Designing a minibinder against Pseudomonas LprI

The starting design was a helical minibinder of 82 residues that lay against its target with its first two helices and the loop between them. The target was a lysozyme inhibitor LprI-like N-terminal domain-containing protein from Pseudomonas. All structures and effects on binding described here were estimates from structure prediction, presumably reasonable but never measured.

Target sequence: MRHLALLLLGLCMAISAAESEDPCQQGSAMAANLCHGPAWQAAEDELQRSYDRLLSHFKEYEPELVVELRDAQRSWIRQREQSCSLYARSRVQGSPWTGFWAAQCMAEQARARAAWLKTMLEDEL

Starting binder sequence: MKYSPADVIQLFEFLLNKAISYPKFFNLDNPEDKKFVREMIKEKIEELEKFKEEAEEVNPSLIDKYNEIKKIMEDKIEELKK

Modelled complex:
């Protein structure tokens, strides 16, 4: 029984590894990017929509704020690049995983920025 | 070797995806936004160029993928000059 349990445990581990076709459960950077890629794209798309809505509102109702919004967005994009490069490199360097951690960071910051832009527009309405 | 051919392609596609995402942050009706986006894409091309020699060491055929991706980024810069 105990020797069979150890063999069954080893077999279960092997079966788990062989049956794990989910990219989210693979160990490679490629699998991780496949797993998270759609969510990263969704975060960027929501950021774009949130920015476009606020920009359109300012162009129509508060045109003096358009320059300030564009300046702020350019500054934020630079800051996000620097912050996420720092974050990713603090975790690993010289690896495909550096790119993964940078992309994860970029998406999380995109979600936070989108939420802030939406709140600003909602306060205007 | 730390990288497989698939890992190198993934790194190339990551840089491309960042470069093509910059225009989405703006309506691109503003010359300063266009200039900013062109500068950001140029920085991604510079990062891509740093991977060229490593990619050739992994598999020389990866140079075709490198050239394809670099051309897409360069074409995007040219679009933003108009």
């Amino acid at each position: 029984m105990r020797h069979l349990a150890l063999l069954l445990l080893g077999l279960c581990m092997a079966i788990s590894a062989a049956e794990s076709e989910d990219p989210c459960q693979q160990g490679s950077a490629m699998a991780a990017n496949l797993c998270h890629g759609p969510a990263w794209q969704a975060a960027e798309d929501e950021l774009q929509r949130s920015y476009d809505r606020l920009l359109s509102h300012f162009k129509e109702y508060e045109p003096e704020l358009v320059v300030e919004l564009r300046d702020a967005q350019r500054s934020w994009i630079r800051q996000r690049e620097q912050s996420c490069s720092l974050y990713a490199r603090s975790r690993v360097q010289g690896s495909p995983w550096t790119g993964f951690w940078a992309a994860q960071c970029m998406a999380e910051q995109a979600r936070a920025r989108a939420a802030w832009l939406k709140t600003m527009l909602e306060d205007e309405l | 070797m730390k990288y497989s051919p698939a890992d190198v392609i993934q790194l190339f596609e990551f840089l491309l995806n960042k470069a093509i995402s910059y225009p989405k942050f703006f309506n691109l009706d503003n010359p300063e936004d266009k200039k900013f986006v062109r500068e950001m894409i140029k920085e991604k091309i510079e990062e891509l160029e740093k991977f060229k020699e490593e990619a050739e060491e992994v598999n020389p055929s990866l140079i075709d993928k490198y050239n394809e991706i670099k051309k897409i980024m360069e074409d995007k810069i040219e679009e933003l000059k108009k």

The binder's N-terminal end rested by the target loop containing Ser95 and Pro96, and its first helix ran past target Met30, Asn33 and Gly99. Binder Phe25, Phe26 and Phe36 gathered around target Ile77. Charges surrounded this hydrophobic patch: acidic binder residues paired with target Lys59, Arg70, Arg74 and Arg78, while binder Lys18, Tyr22 and Lys44 engaged target Glu81. Each mutant was made from, and compared with, the best design so far, called the parent.

The first mutant had glycine in place of Tyr3, and the change was predicted to be neutral. The tyrosine had rested against target Ser95 and Pro96, whereas glycine, lacking a side chain, made no lasting contact. The ring apparently contributed little, and the parent was kept.

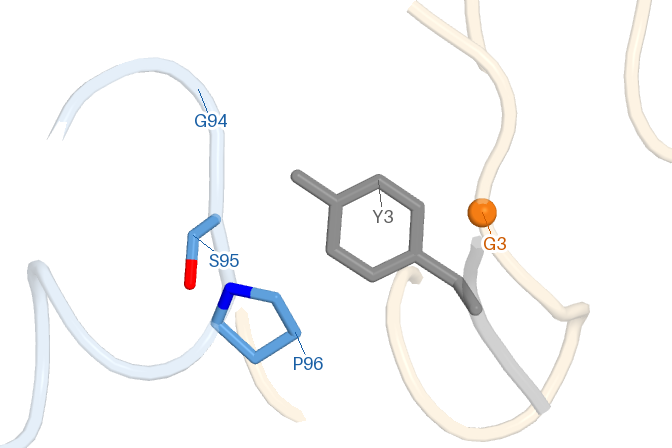
Glycine in place of Tyr3 near target Gly94, Ser95 and Pro96, with the old side chain gray, the new residue orange and the target blue. The close-ups each come from a single predicted structure, whose polar contacts are dashed; only those that persist from model to model count as bonds in the text.

With arginine in place of Lys18, predicted binding was stronger. This first-helix position kept its salt bridge to target Glu81 and added contact with target Met106, while binder Tyr22 settled against the same glutamate. Arginine's longer reach and flat guanidinium group probably improved packing enough to offset the nearby positive charge of target Arg80. This mutant became the parent.

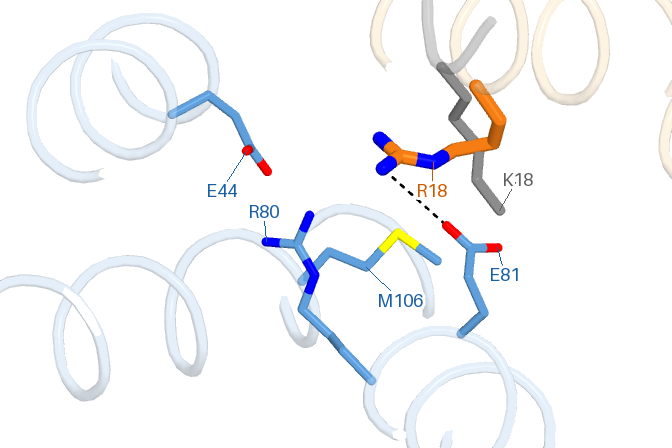
Arginine in place of Lys18, with target Glu44, Arg80, Glu81 and Met106.

Glutamate in place of Tyr22, glutamine in place of Asn27 and glutamate in place of Asp29 were together predicted to be deleterious. Position 22 lost its hydrogen bond and packing with target Glu81. In the binder loop, Gln27 reached target Leu55, but Glu29 paired with target Lys59 alone, giving up Arg70. Either loss could have mattered, and the changes were dropped.

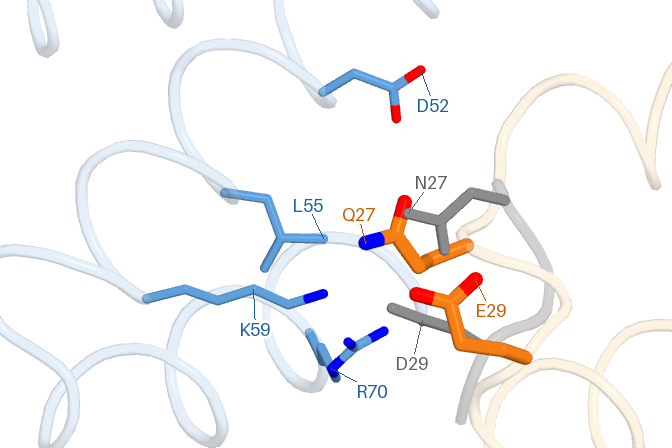
Glutamine in place of Asn27 and glutamate in place of Asp29, with target Asp52, Leu55, Lys59 and Arg70.

The next mutant combined tryptophan in place of Tyr3 with methionine in place of both Phe14 and Phe25, and the predicted effect was positive. The broad indole covered target Gly94, Ser95 and Pro96, where this parent's tyrosine had met only Gly94. Binder Met14 kept target Gly99 and exchanged Ala102 for Asn33. Binder Met25 stayed against target Ile77 and gained a backbone hydrogen bond to Gln48. Flexible methionines may have fitted the surface more easily than rigid rings, but no single change could be credited. All three were carried forward.

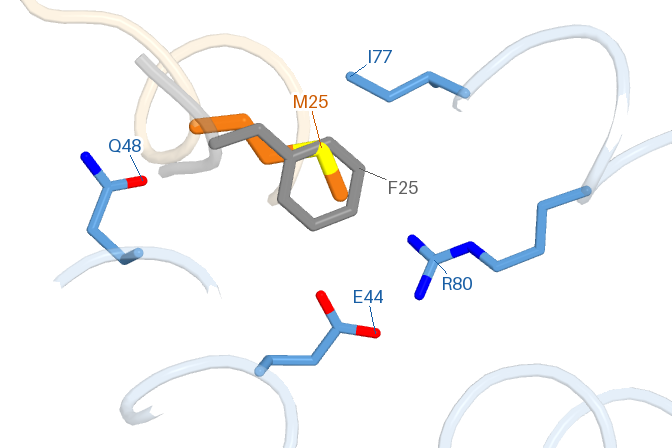
Methionine in place of Phe25, with target Glu44, Gln48, Ile77 and Arg80.

Phenylalanine in place of Trp3 left predicted binding about the same. The smaller ring still lay on target Gly94 and Ser95 but no longer reached Pro96, and some first-helix contacts lapsed. These seemed dispensable, and the parent retained tryptophan.

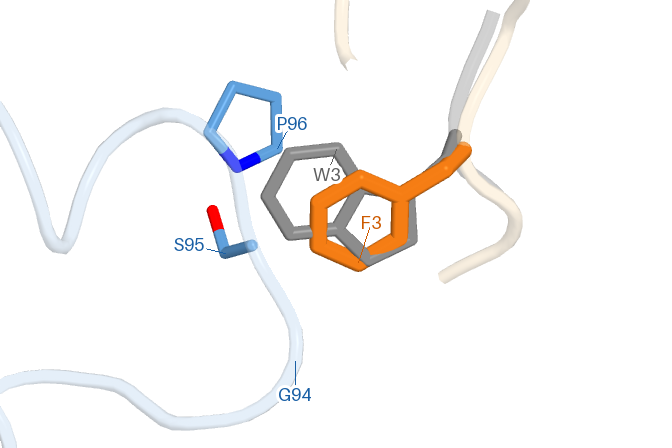
Phenylalanine in place of Trp3, with target Gly94, Ser95 and Pro96.

Aspartate in place of Glu39, in the second helix, was predicted to be neutral. The glutamate had only grazed target Arg78, so there was probably little to lose when the shorter acid fell out of reach. The parent was unchanged.

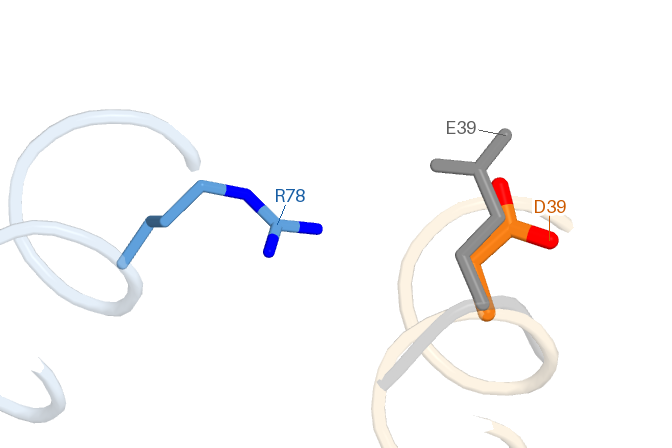
Aspartate in place of Glu39, with target Arg78.

Leucine in place of Tyr22, with tyrosine in place of both Phe26 and Phe36, made predicted binding far weaker. The mutant could not be placed reliably on the target, so its contacts were unknown. In the parent, Tyr22 had hydrogen-bonded to target Glu81, and both phenylalanines had lain against target Arg74 and Ile77. Removing that bond or pushing hydroxyls into the hydrophobic patch could have been responsible. None of the changes was kept.

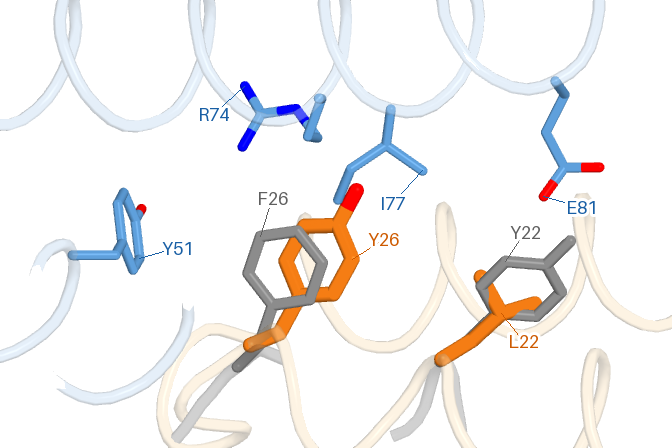
Tyrosine in place of Phe26 and leucine in place of Tyr22, overlaid on the parent's pose, with target Tyr51, Arg74, Ile77 and Glu81.

Glutamine in place of Phe36 had a large negative predicted effect and was discarded. Again, no trustworthy arrangement of the complex emerged. A phenyl ring can cover both an isoleucine and the long side chain of an arginine, and a polar amide was presumably a poor substitute against target Ile77 and Arg74.

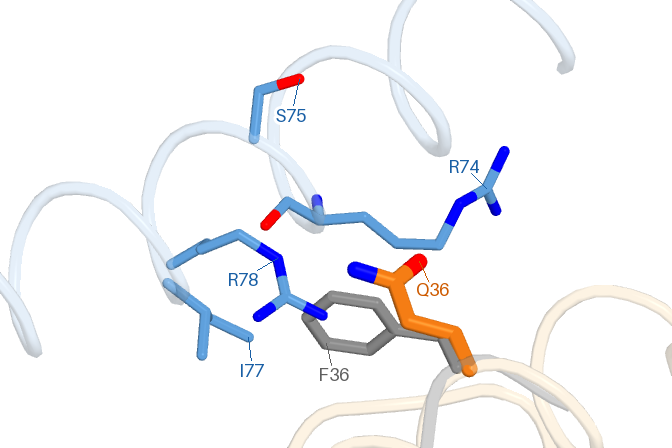
Glutamine in place of Phe36, overlaid on the parent's pose, with target Arg74, Ser75, Ile77 and Arg78.

Leucine in place of Phe36 was predicted to be strongly deleterious. It contacted target Arg74 and Arg78 but missed Ile77. Binder Tyr22 also left that isoleucine, and backbone hydrogen bonds to target Gln48 disappeared, although the first helix gained contacts at target Met30 and Asn33. Hydrophobicity alone seemed insufficient at position 36, and phenylalanine stayed.

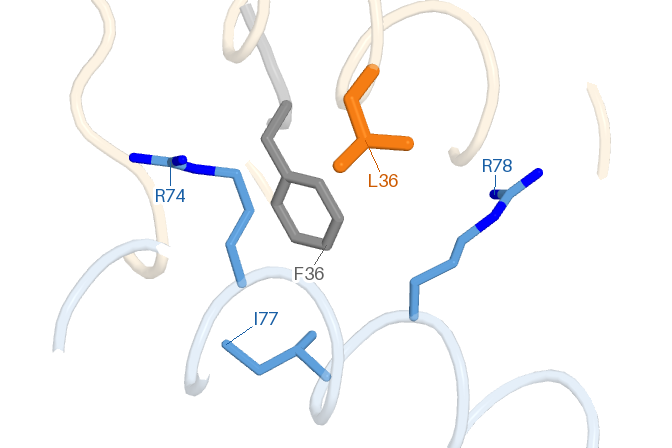
Leucine in place of Phe36, with target Arg74, Ile77 and Arg78.

Tyrosine in place of Trp3 restored the original residue, with no appreciable predicted effect. It only brushed target Gly94 and Ser95, whereas tryptophan had covered these and Pro96. The parent was kept, but the result suggested that the earlier three-part gain owed more to one or both methionines than to tryptophan.

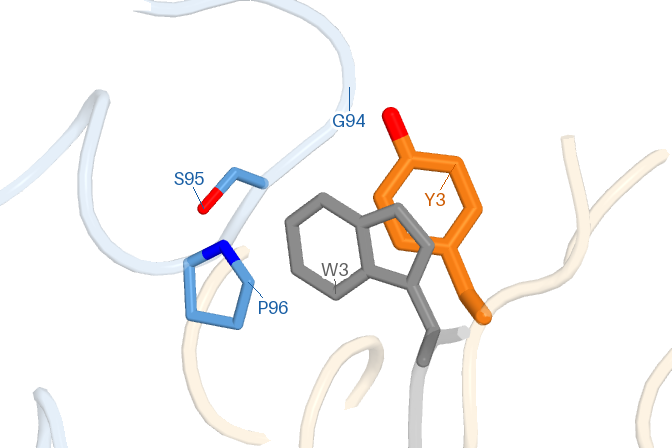
Tyrosine in place of Trp3, with target Gly94, Ser95 and Pro96.

With aspartate in place of Asn27, predicted binding was far stronger. The asparagine had made only glancing contact with target Asp52 and Leu55, whereas aspartate lay against target Arg70 and formed a salt bridge with it. Farther away, binder Ala6 met target Met30, and binder Gln10 hydrogen-bonded to target Asn33 and the Met30 backbone, while binder Trp3 and Tyr22 lost some packing. Since asparagine and aspartate are nearly the same size, the new charge probably made the difference by anchoring the loop. This mutant became the parent.

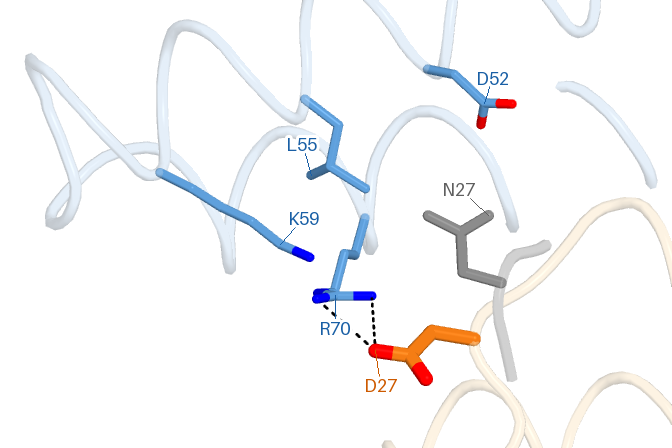
Aspartate in place of Asn27, with target Asp52, Leu55, Lys59 and Arg70.

Arginine in place of Lys24 was predicted to be neutral and was not adopted. Both side chains merely skimmed target Gln48, apparently leaving arginine no partner to exploit. Binder Glu32 lost its salt bridge to target Arg74 but also moved away from the like charge of target Asp71, effects that may have cancelled.

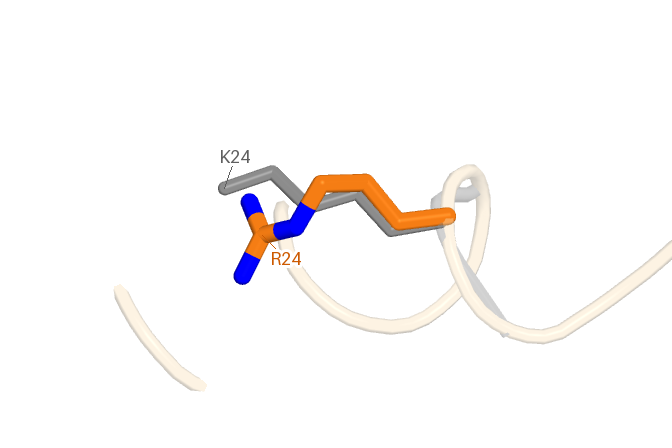
Arginine in place of Lys24, with no target residue near enough to be drawn.

For tyrosine in place of Phe36, the predicted effect was strongly negative. The new residue hydrogen-bonded to the backbone of target Arg74 but lost Ile77. The binder moved on the target, giving up first-helix contacts with target Met30 and Asn33. Together with the glutamine and leucine results, this suggested a site that needed a flat, wholly nonpolar ring. The change might also have sufficed to explain the earlier triple mutant that contained it. Phe36 was retained.

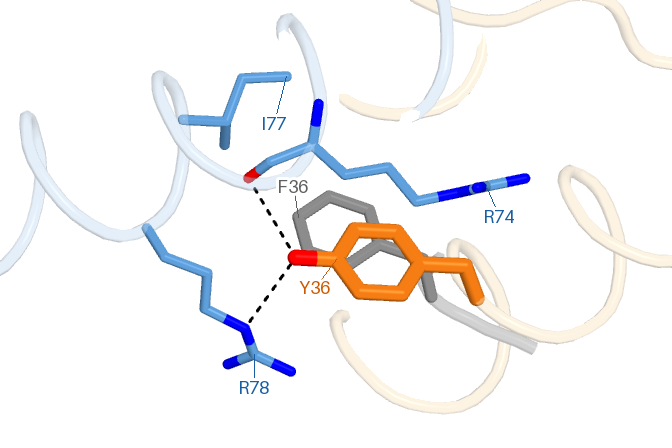
Tyrosine in place of Phe36, with target Arg74, Ile77 and Arg78.

Valine in place of Phe26, combined with tryptophan in place of both Asp27 and Asp33, was predicted to be highly deleterious. Valine kept contact with target Arg74 but not Gln73 or Ile77, and the aspartates' salt bridges to target Arg70 and Arg74 vanished. The tryptophans found other contacts as the binder repositioned, and binder Trp3 left the target loop. Lost charge, lost packing and added bulk could not be separated as causes. The parent stood.

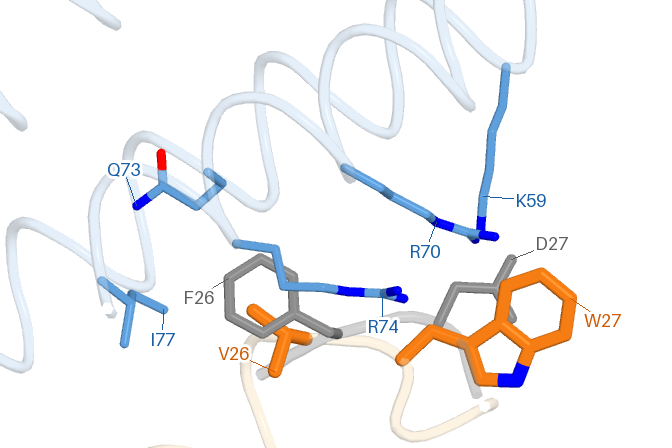
Valine in place of Phe26 and tryptophan in place of Asp27, with target Lys59, Arg70, Gln73, Arg74 and Ile77.

Tryptophan in place of Arg18, leucine in place of Phe26 and phenylalanine in place of Asn30 gave weaker predicted binding and were not kept. In this parent, Arg18 formed its salt bridge with target Glu44. Tryptophan touched target Glu44 and Met106 but could not pair charges. Binder Leu26 preserved the phenylalanine's contacts and added target Tyr51, and binder Phe30 remained against target Arg70. The missing charge at position 18 was thus a plausible cause, though it was not tested alone.

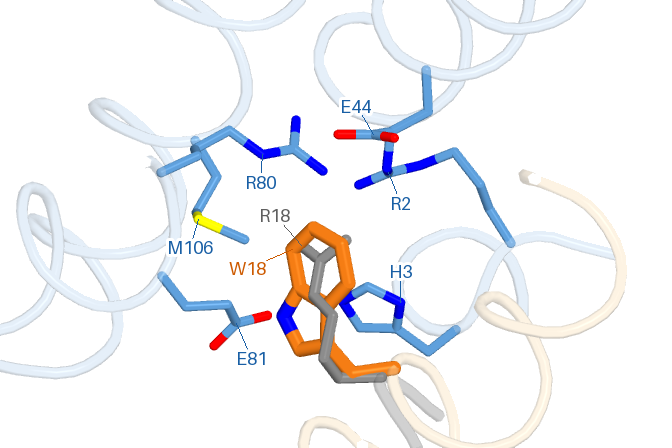
Tryptophan in place of Arg18, with target Arg2, His3, Glu44, Arg80, Glu81 and Met106.

Another mutant carried phenylalanine in place of Trp3 and aspartate in place of both Glu32 and Glu78, and predicted binding hardly moved. Phenylalanine lay along target Gly94, Ser95 and Pro96. The shorter binder Asp32 gave up the salt bridge with target Arg74 while escaping the like charge of target Asp71. Binder position 78, in the third helix, had no persistent target contact with either acid. The parent remained.

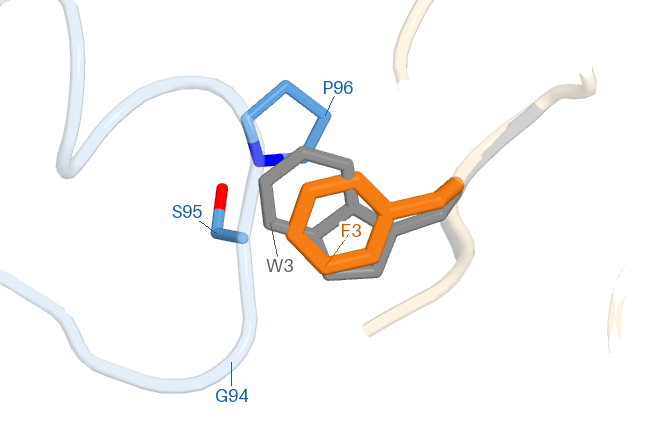
Phenylalanine in place of Trp3, beside target Gly94, Ser95 and Pro96.

Tyrosine in place of Trp3, now in the parent carrying Asp27, was predicted to be neutral. The ring kept target Ser95 and Pro96, added Gly94 and hydrogen-bonded to the Ser95 backbone. A hydrogen bond at an interface edge competes with water, which may explain why it brought no gain. Tryptophan stayed.

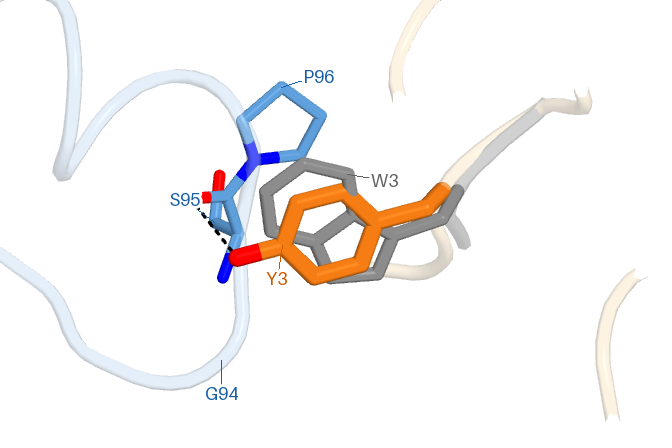
Tyrosine in place of Trp3, beside target Gly94, Ser95 and Pro96.

Valine in place of Glu32 had essentially no predicted effect and was not carried forward. It replaced the salt bridge to target Arg74 with simple packing and removed a negative charge from beside target Asp71. As with aspartate here, the lost attraction and the relieved repulsion may have balanced.

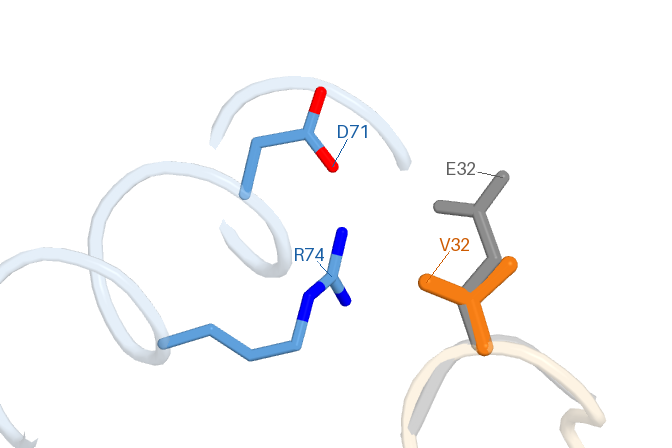
Valine in place of Glu32, with target Asp71 and Arg74.

Glutamate in place of Asp27 was predicted to be neutral, leaving the parent as it was. The longer acid preserved the salt bridge to target Arg70, formed another to Lys59 and touched Leu55. The additions brought no evident benefit, suggesting that what mattered was a carboxylate within reach of that arginine.

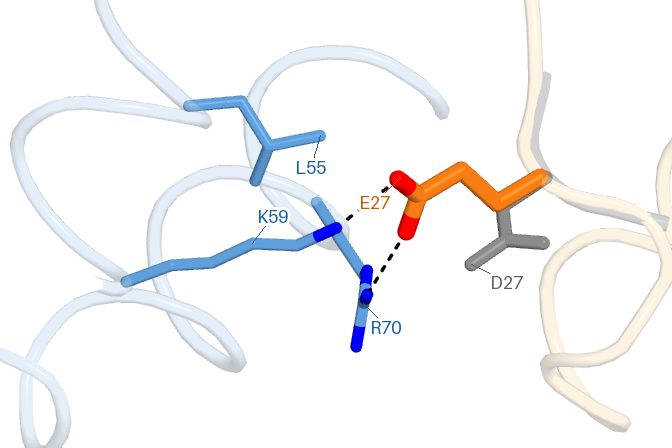
Glutamate in place of Asp27, with target Leu55, Lys59 and Arg70.

The best design overall carried tryptophan in place of Tyr3, methionine in place of Phe14 and Phe25, arginine in place of Lys18 and aspartate in place of Asn27. Its predicted binding was far stronger than that of the starting design, and its interface was modelled with confidence.

Final binder sequence: MKWSPADVIQLFEMLLNRAISYPKMFDLDNPEDKKFVREMIKEKIEELEKFKEEAEEVNPSLIDKYNEIKKIMEDKIEELKK

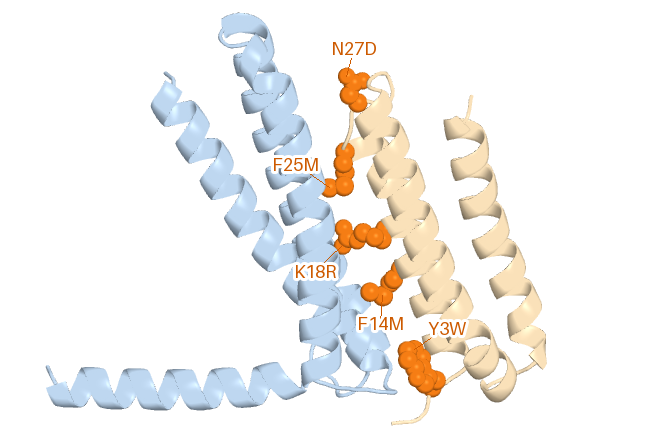
The whole final complex, with the target pale blue, the binder pale orange and side chains that differ from the start as orange spheres.

The predictions favored a binder with a hydrophobic center over target Ile77, supplied by Met25, Phe26 and especially Phe36. Around it they favored acids facing the target's arginines. Aspartate or glutamate at binder position 27, paired with target Arg70, had the clearest support. Binder Asp33 also paired with target Arg70 and Arg74, and binder Glu43 with target Arg78, although neither was changed alone. Toward target Glu44 and Glu81, the preferred design offered Arg18, the hydroxyl of Tyr22 and Lys44, while binder Gln10 and Met14 held the first helix near target Asn33.

Binder positions 3, 24, 32 and 39 tolerated the changes tried, with no predicted gain from any made alone. The predictions argued most directly against a polar, aliphatic or hydroxyl-bearing replacement for Phe36. On the less direct evidence of combined changes, they also disfavored replacing Tyr22, shrinking Phe26, or trading the charges at binder positions 18, 27 and 33 for aromatic bulk.